# Mutating a minibinder against a bacterial SiaC family protein

The target is a bacterial protein with a SiaC family regulatory phosphoprotein domain: MDNLIIEATRSSPAIQFDADRHYLSICGESYPENAAAFYAPVFAWLKAFLAGLNDPATAVQVNLEIRYLNSSSTKVMLNFLDLLEQAAQDGKQIRVHWFYDPDNEAVLECGQDFSEELQALTFKLVEKG

The starting design is a 94-residue minibinder: RRYRFRRELDGFGEFDLIAQFEIDEEGNRHVFIDAIKDGKIYHAFLLVDRDGRKIQAERFMIPPDLRDAIAEAFESHPDMRAAAAERFAELEAL

Folding the sequences together gives this model.
């Protein structure tokens, strides 16, 4: 399947999803005017990628380096992680790294709150720097 | 499109509120509110009916009493209700 590459803007993150490398990256700030529209291709890609992930030995790395989330993007991220959590419950090997700047307590707290919603998914808070 | 209003929330003080309105793939109407006071931002996720009344509010990352106060502030704000109705109509035409 093709990779998903979306360039960052002032209000939306860079998306770099690489199917062959099993590497998914979201980086930047997220407060798009229409979060549903911006993230629709992200969810479509993820669902297809997970459905095609047939080798149980294959590990997927997901790197989330998001410096700011507004309310609509926070809801999107919750839904995004829920899809990964369900895939992990189905036995897929998925590791999520949530990157935070130690000077950005809001992002650390956000990652901690997301972690509390997850059970099967490997979710690690990673201090930058 | 973002819509700003300011309200005294009973028991919590005065907040700057920033609303966004979205319709998901299933046709559900979402009101997303950033509630800002003293440099701290709270996120409220409201599901509303066609009249703009709250059907459901998420519990994630927000004290329940503050979330309910934000929902009441939106529901009782005629200009925000009108803006939401106009925006949802625009989104449905797309």
């Amino acid at each position: 399947m093709d990779n998903l590459i979306i360039e960052a803007t002032r209000s939306s993150p860079a998306i770099q999803f690489d199917a062959d490398r099993h590497y998914l990256s979201i980086c930047g700030e997220s407060y798009p005017e229409n979060a549903a529209a911006f993230y629709a291709p992200v969810f479509a890609w993820l669902k297809a990628f997970l459905a095609g992930l047939n080798d149980p030995a294959t590990a997927v790395q997901v790197n989330l380096e998001i410096r700011y989330l507004n309310s609509s993007s926070t809801k999107v991220m919750l839904n995004f992680l829920d899809l990964l959590e369900q895939a992990a419950q189905d036995g897929k090997q998925i590791r999520v790294h949530w990157f935070y700047d130690p000077d950005n307590e809001a992002v650390l707290e956000c990652g901690q709150d997301f972690s509390e919603e997850l059970q099967a998914l490997t979710f690690k808070l990673v201090e930058k720097g | 499109r973002r819509y700003r209003f300011r309200r005294e929330l009973d028991g919590f003080g005065e907040f700057d509120l920033i609303a966004q309105f979205e319709i998901d793939e299933e046709g559900n109407r979402h009101v997303f509110i950033d509630a800002i006071k003293d440099g701290k931002i709270y996120h409220a996720f409201l599901l509303v009916d066609r009249d703009g009344r709250k059907i459901q509010a998420e519990r994630f990352m927000i004290p329940p009493d503050l979330r309910d106060a934000i929902a009441e502030a939106f529901e009782s704000h005629p200009d925000m209700r009108a803006a939401a109705a106009e925006r949802f109509a625009e989104l449905e035409a797309l």

The site centres on the target's loop residues Leu69 and Asn70 and the adjoining helix, which carries Ser71, Ser72, Thr74, Lys75 and Leu78. One flank runs from Tyr31 to Ala36, and the other is an acidic helical stretch from Glu109 to Glu117. The binder covers this surface with three β-strands and nearby loops.

All structures here, and all gains, losses and ties, are computed estimates rather than measurements. Each candidate is made from the best design so far, called the current lead, and compared with it.

## E22L + L91Y

Against the starting design, E22L + L91Y is predicted to make a far poorer binder, and is set aside. The binder's Glu22, on strand 2, rests against target Asn34 and Ala35 and hydrogen-bonds to the backbone of Ala35 and Ala36. Binder Leu91, in helix 2, only grazes target Asn34.

The candidate has no reliable modelled placement. A leucine side chain cannot make glutamate's hydrogen bonds, which makes E22L the natural suspect, but the two mutations are not tested separately.

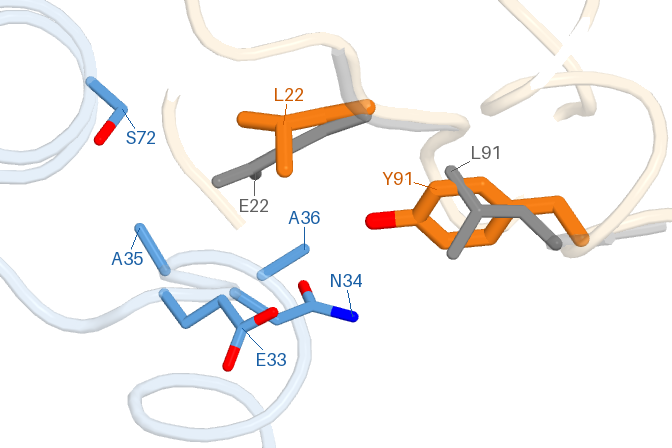
E22L + L91Y laid onto the starting pose near target Glu33 to Ala36 and Ser72, with old side chains gray, new ones orange and target residues blue. Here and below, any dashes link polar atoms that lie close in one sampled model; the discussion ignores those that don't recur across predictions.

## F32D

The F32D variant is one to drop, with much weaker predicted binding. The binder's Phe32, on strand 3, lies against Ser71, Ser72 and Lys75 of the target helix. With aspartate there, no dependable complex emerges.

A negative charge near a lysine can look attractive, but much of a lysine side chain is hydrocarbon. The ring probably supplies a broad surface that a short, strongly hydrated carboxylate cannot replace.

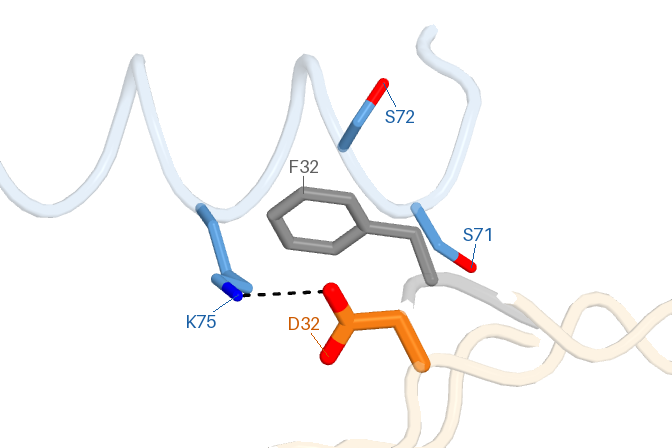
F32D beside target Ser71, Ser72 and Lys75.

## D34H

The D34H substitution sharply reduces predicted affinity and is discarded. The binder's Asp34, also on strand 3, sits against target Asn70 and hydrogen-bonds to both the backbone and side chain of Ser71. The histidine candidate has no convincing docked position.

Backbone NH groups at the start of a helix often lack partners, and a compact carboxylate suits them well. Histidine is larger and lacks the negative charge, so it likely fits this spot poorly.

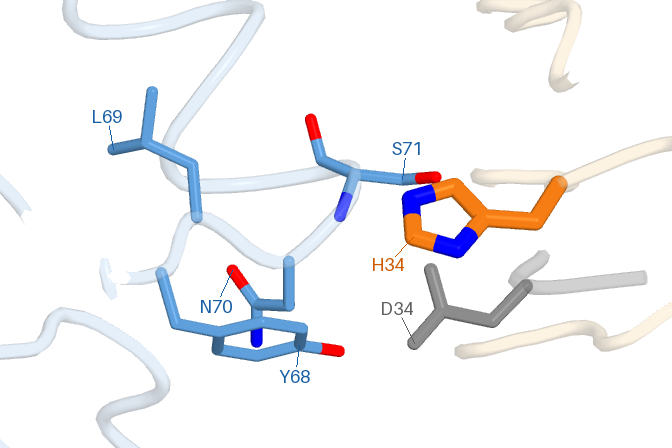
D34H with target Tyr68, Leu69, Asn70 and Ser71.

## M61K

With M61K, predicted binding improves, and this candidate becomes the current lead. In a binder loop, Met61 touches target Cys110 and Asp113, while Lys61 retains only Asp113. Elsewhere, binder Gln20 gains a hydrogen bond to target Ser72.

The lysine forms no salt bridge in this model. Still, target Asp113, Glu116 and Glu117 make the neighbourhood negative, so a positive charge plausibly outweighs the lost contact.

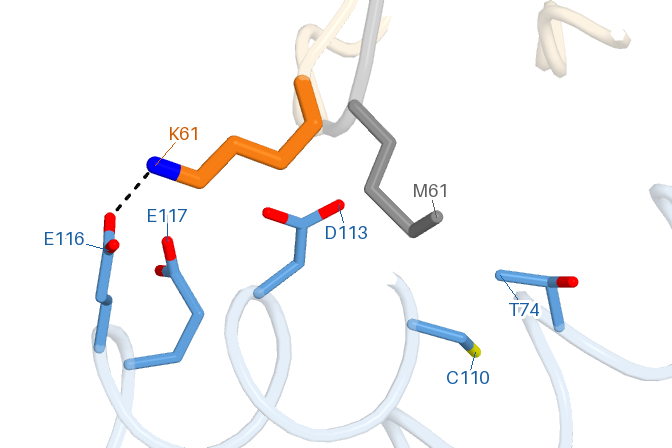
M61K among target Thr74, Cys110, Asp113, Glu116 and Glu117.

## F60L

F60L is expected to come out behind the current lead, so the phenylalanine stays. The binder's loop residue Phe60 spans two target helices, touching Thr74 and Leu78 on one and Asp113, Phe114 and Glu117 on the other. Leucine reaches only Thr74.

Binder Ala44 gains a backbone hydrogen bond to target Ser71, and binder Arg59 a salt bridge to target Asp82, while the Gln20 bond to target Ser72 disappears. The additions do not compensate, suggesting that position 60 needs reach as well as hydrophobicity.

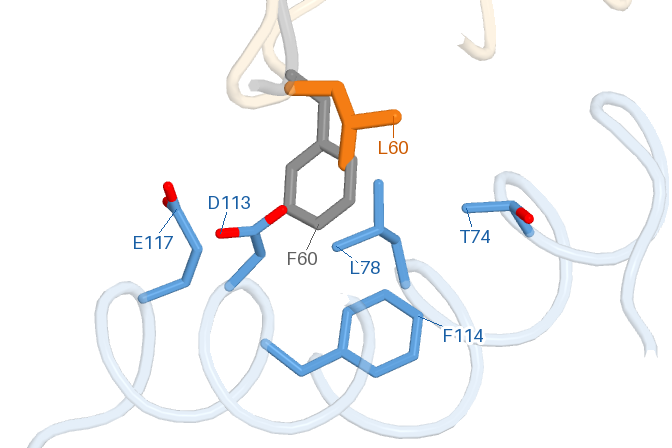
F60L with target Thr74, Leu78, Asp113, Phe114 and Glu117.

## D34Y

What D34Y does to predicted binding is reduce it severely, and the lead is unchanged. The binder gives up the aspartate that engages target Asn70 and Ser71, and its placement becomes uncertain. Tyrosine can hydrogen-bond, but its hydroxyl sits at the far end of a large ring, probably too far out to substitute.

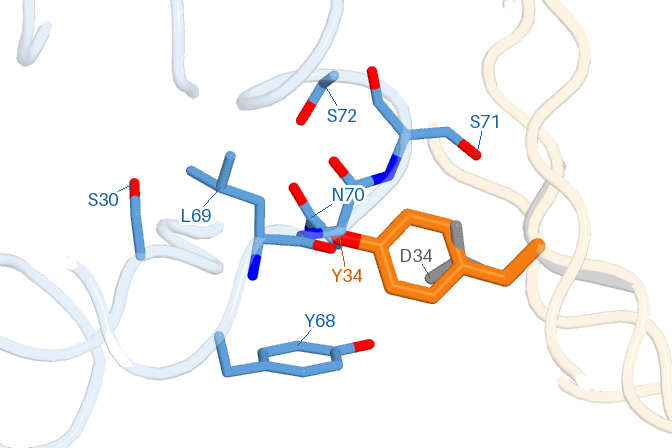
D34Y laid onto the earlier design's pose, near target Ser30 and Tyr68 to Ser72.

## L17F

Against the current lead, L17F is predicted to yield a better binder, and it is carried forward with M61K. Neither leucine nor phenylalanine at this strand 2 position makes lasting contact with the target.

The differences appear elsewhere: binder Lys61 now touches target Glu116 and forms a salt bridge with Glu117, while binder Gln20 loses its bond to target Ser72. The larger side chain may adjust how the binder sits, but that is only an inference.

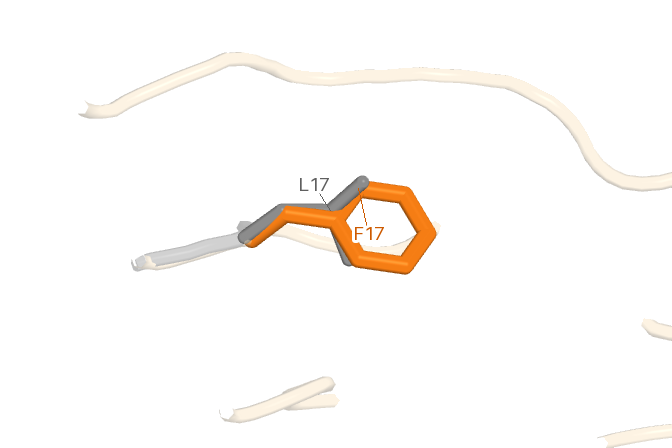
L17F, with no target residue close enough to draw.

## R2F

The R2F variant is a keeper, predicted to bind the target better, and becomes the current lead. In the binder's N-terminal loop, Arg2 just brushes target Tyr31. Phe2 instead lies against target Glu33, and binder Gln20 recovers its hydrogen bond to target Ser72.

Arginine might seem the better neighbour for a glutamate, but it makes no salt bridge here. A flat ring probably gains more by covering this edge of the target loop.

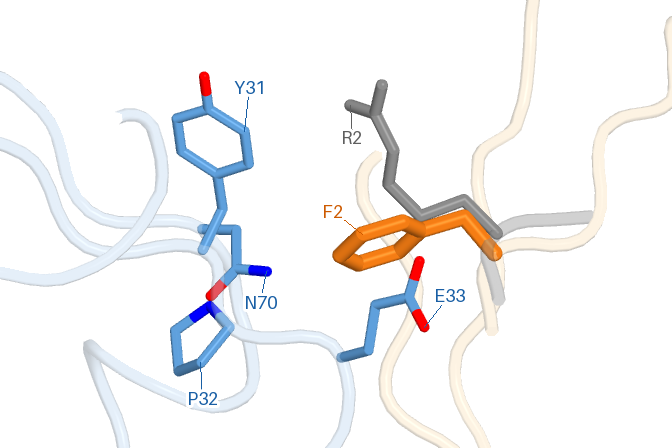
R2F near target Tyr31, Pro32, Glu33 and Asn70.

## K40R

The K40R substitution is about neutral for predicted affinity and is not adopted. The binder's Lys40, on strand 4, has no consistent target partner, whereas Arg40 forms a salt bridge with target Glu109. An ion pair at the rim of an interface competes with water, which may explain why this one adds so little.

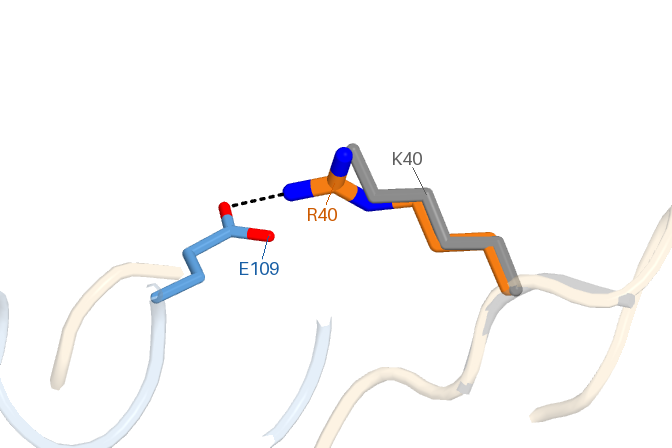
K40R with target Glu109.

## F2D

With F2D, predicted binding weakens, so the lead keeps Phe2. The ring's contact with target Glu33 is lost, and aspartate finds no stable replacement. Binder Gln20 also loses its hydrogen bond to the backbone of target Glu33, although binder Lys40 pairs with target Glu109.

Both charged residues tried at position 2 fare worse than phenylalanine, consistent with a preference for nonpolar surface. Aspartate may also be repelled by the target's glutamate.

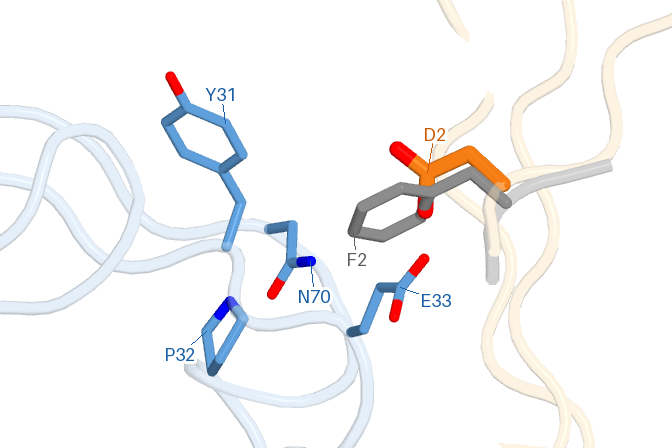
F2D near target Tyr31, Pro32, Glu33 and Asn70.

## N28R

N28R should come out roughly level with the current lead in predicted binding, and is left out. Position 28, on the binder's strand 3, has no persistent target contact as either asparagine or arginine. Added positive charge seems to offer little without a partner in reach.

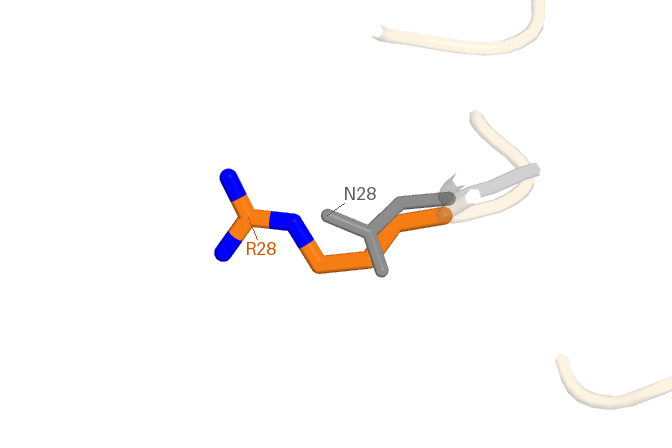
N28R, with no target residue near enough to show.

## D34F

The predicted effect of D34F is a steep drop in binding, so Asp34 remains. Phenylalanine has no polar side-chain atoms to hydrogen-bond with target Ser71, and the binder again lacks a trustworthy placement. Histidine, tyrosine and phenylalanine all add bulk and remove negative charge, so these candidates cannot tell us which change matters more.

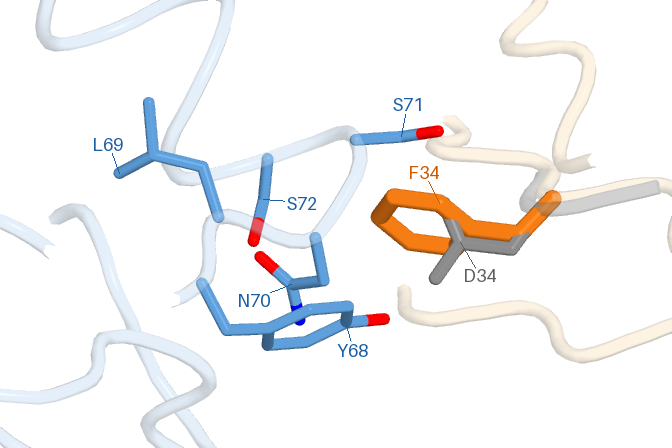
D34F laid onto the earlier design's pose, beside target Tyr68 to Ser72.

## F32W

Compared with the current lead, F32W is predicted to leave a much poorer binder, and is rejected. Tryptophan keeps the phenylalanine's contacts with target Ser72 and Lys75 but loses Ser71. Binder Glu22 also loses its hydrogen bond to the backbone of target Ala36.

Being aromatic is apparently not enough. The wider double ring may push the binder out of position, disturbing the neighbouring strand too.

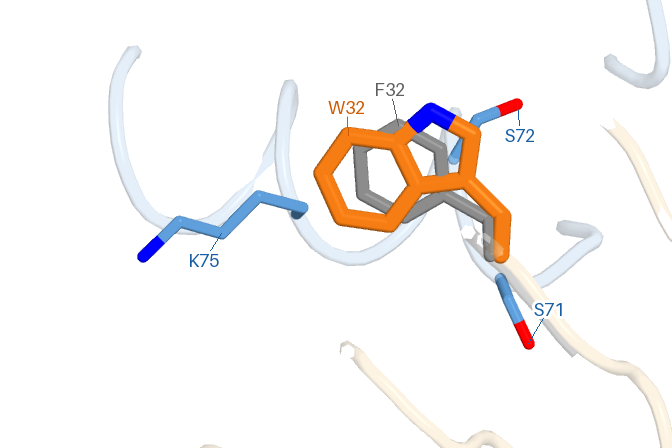
F32W beside target Ser71, Ser72 and Lys75.

## F32Y + A44V

The F32Y + A44V variant is predicted to bind better and takes over as the current lead. Binder Tyr32 preserves the contacts with target Ser71, Ser72 and Lys75. On strand 4, Val44 only skims target Ser71, as alanine does. Binder Lys40 gains a salt bridge to target Glu109, while binder Ile41 no longer rests against target Tyr68.

Tyrosine retains the single-ring shape, and valine generally favours β-strands. Either could help, but neither is tested alone. The salt bridge is a doubtful explanation, since it also appears with F2D.

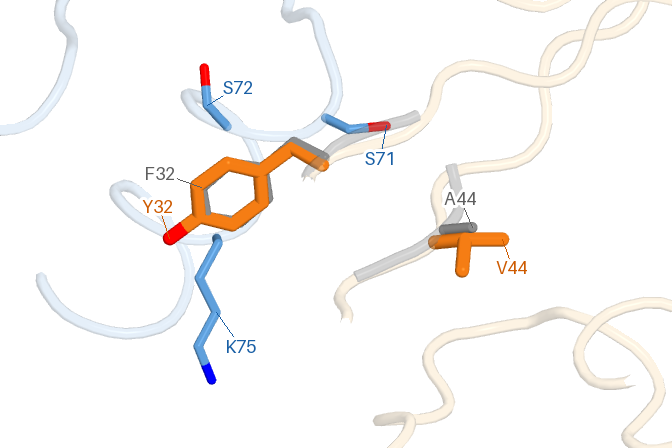
F32Y + A44V with target Ser71, Ser72 and Lys75.

## R1G + I41T

The R1G + I41T substitutions are together about neutral for predicted affinity and are not kept. At the binder's N-terminus, arginine and glycine both make only marginal contact with target Glu33. On strand 4, threonine loses the isoleucine's faint contact with target Tyr68. Both original side chains probably contribute little, although opposing effects could cancel.

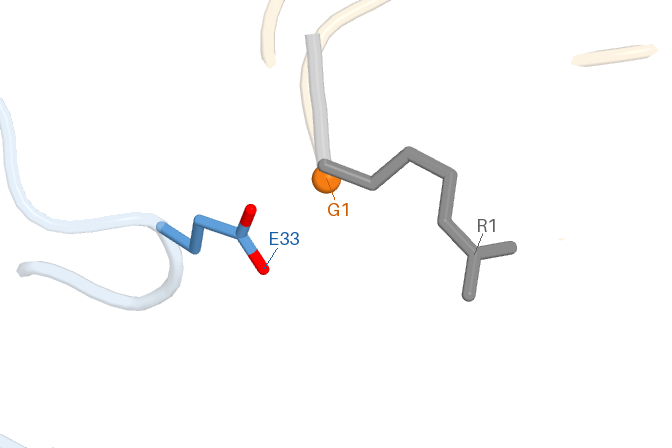
R1G near target Glu33.

## R59L

With R59L, predicted binding weakens greatly, and the lead stands. The binder's loop residue Arg59 has no regular target contact in the lead, while leucine lightly touches target Ser71, Thr74 and Leu78.

Binder Ile41 regains target Tyr68, and binder His43 hydrogen-bonds to the backbone of target Leu69 and Ser71. However, binder Glu22, Phe45 and Glu58 lose their packing against target Asn34, Leu78 and Lys75, respectively. Arginine may help shape the loop that carries Phe60, though the contacts alone do not explain so large a drop.

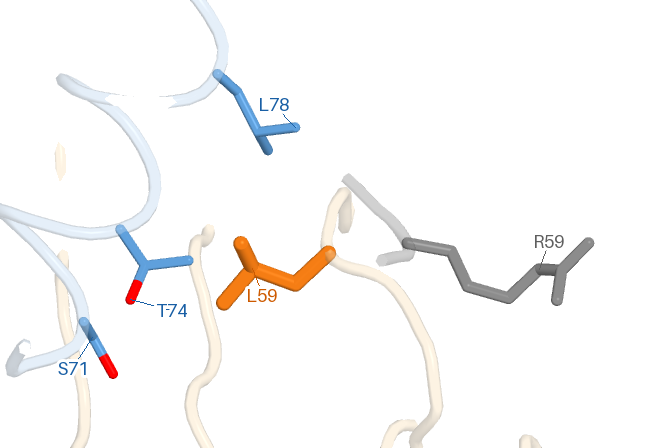
R59L with target Ser71, Thr74 and Leu78.

## The resulting design

The best design combines R2F + L17F + F32Y + A44V + M61K: RFYRFRRELDGFGEFDFIAQFEIDEEGNRHVYIDAIKDGKIYHVFLLVDRDGRKIQAERFKIPPDLRDAIAEAFESHPDMRAAAAERFAELEAL

It is predicted to bind far better than the starting design, with a confidently modelled interface.

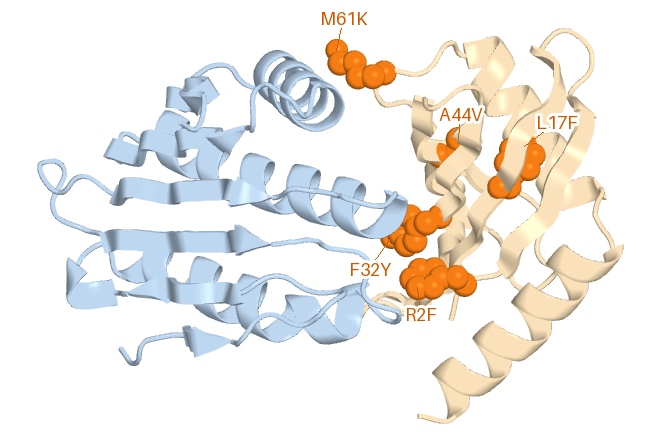
The whole final complex, with the target pale blue, the binder pale orange and side chains that differ from the start as orange spheres.

## What this target wants from a binder

At the centre, the predictions favor a small, negatively charged aspartate at binder position 34, hydrogen-bonded to target Ser71. Position 32 suits a single aromatic ring, phenylalanine or tyrosine, against target Ser71, Ser72 and Lys75. Binder His43, Phe45 and Glu58 also engage this helix, but are never varied.

On the acidic flank, the predictions favor a large ring at binder position 60, bridging the target helices, and lysine at 61, which pairs with target Glu116 and Glu117 in the final model. On the other flank, they favor phenylalanine at binder position 2, against target Tyr31 and Glu33. Binder Gln20 and Glu22 hydrogen-bond to the target backbone there and are sensible to preserve, though neither is tested alone. Binder Phe17 and Arg59 are also preferred, despite having no steady target contact.

The predictions argue against rings at binder position 34, aspartate or tryptophan at 32, leucine at 59 or 60, and charge at 2. They show little to gain from arginine at 28 or 40, even when it adds a salt bridge.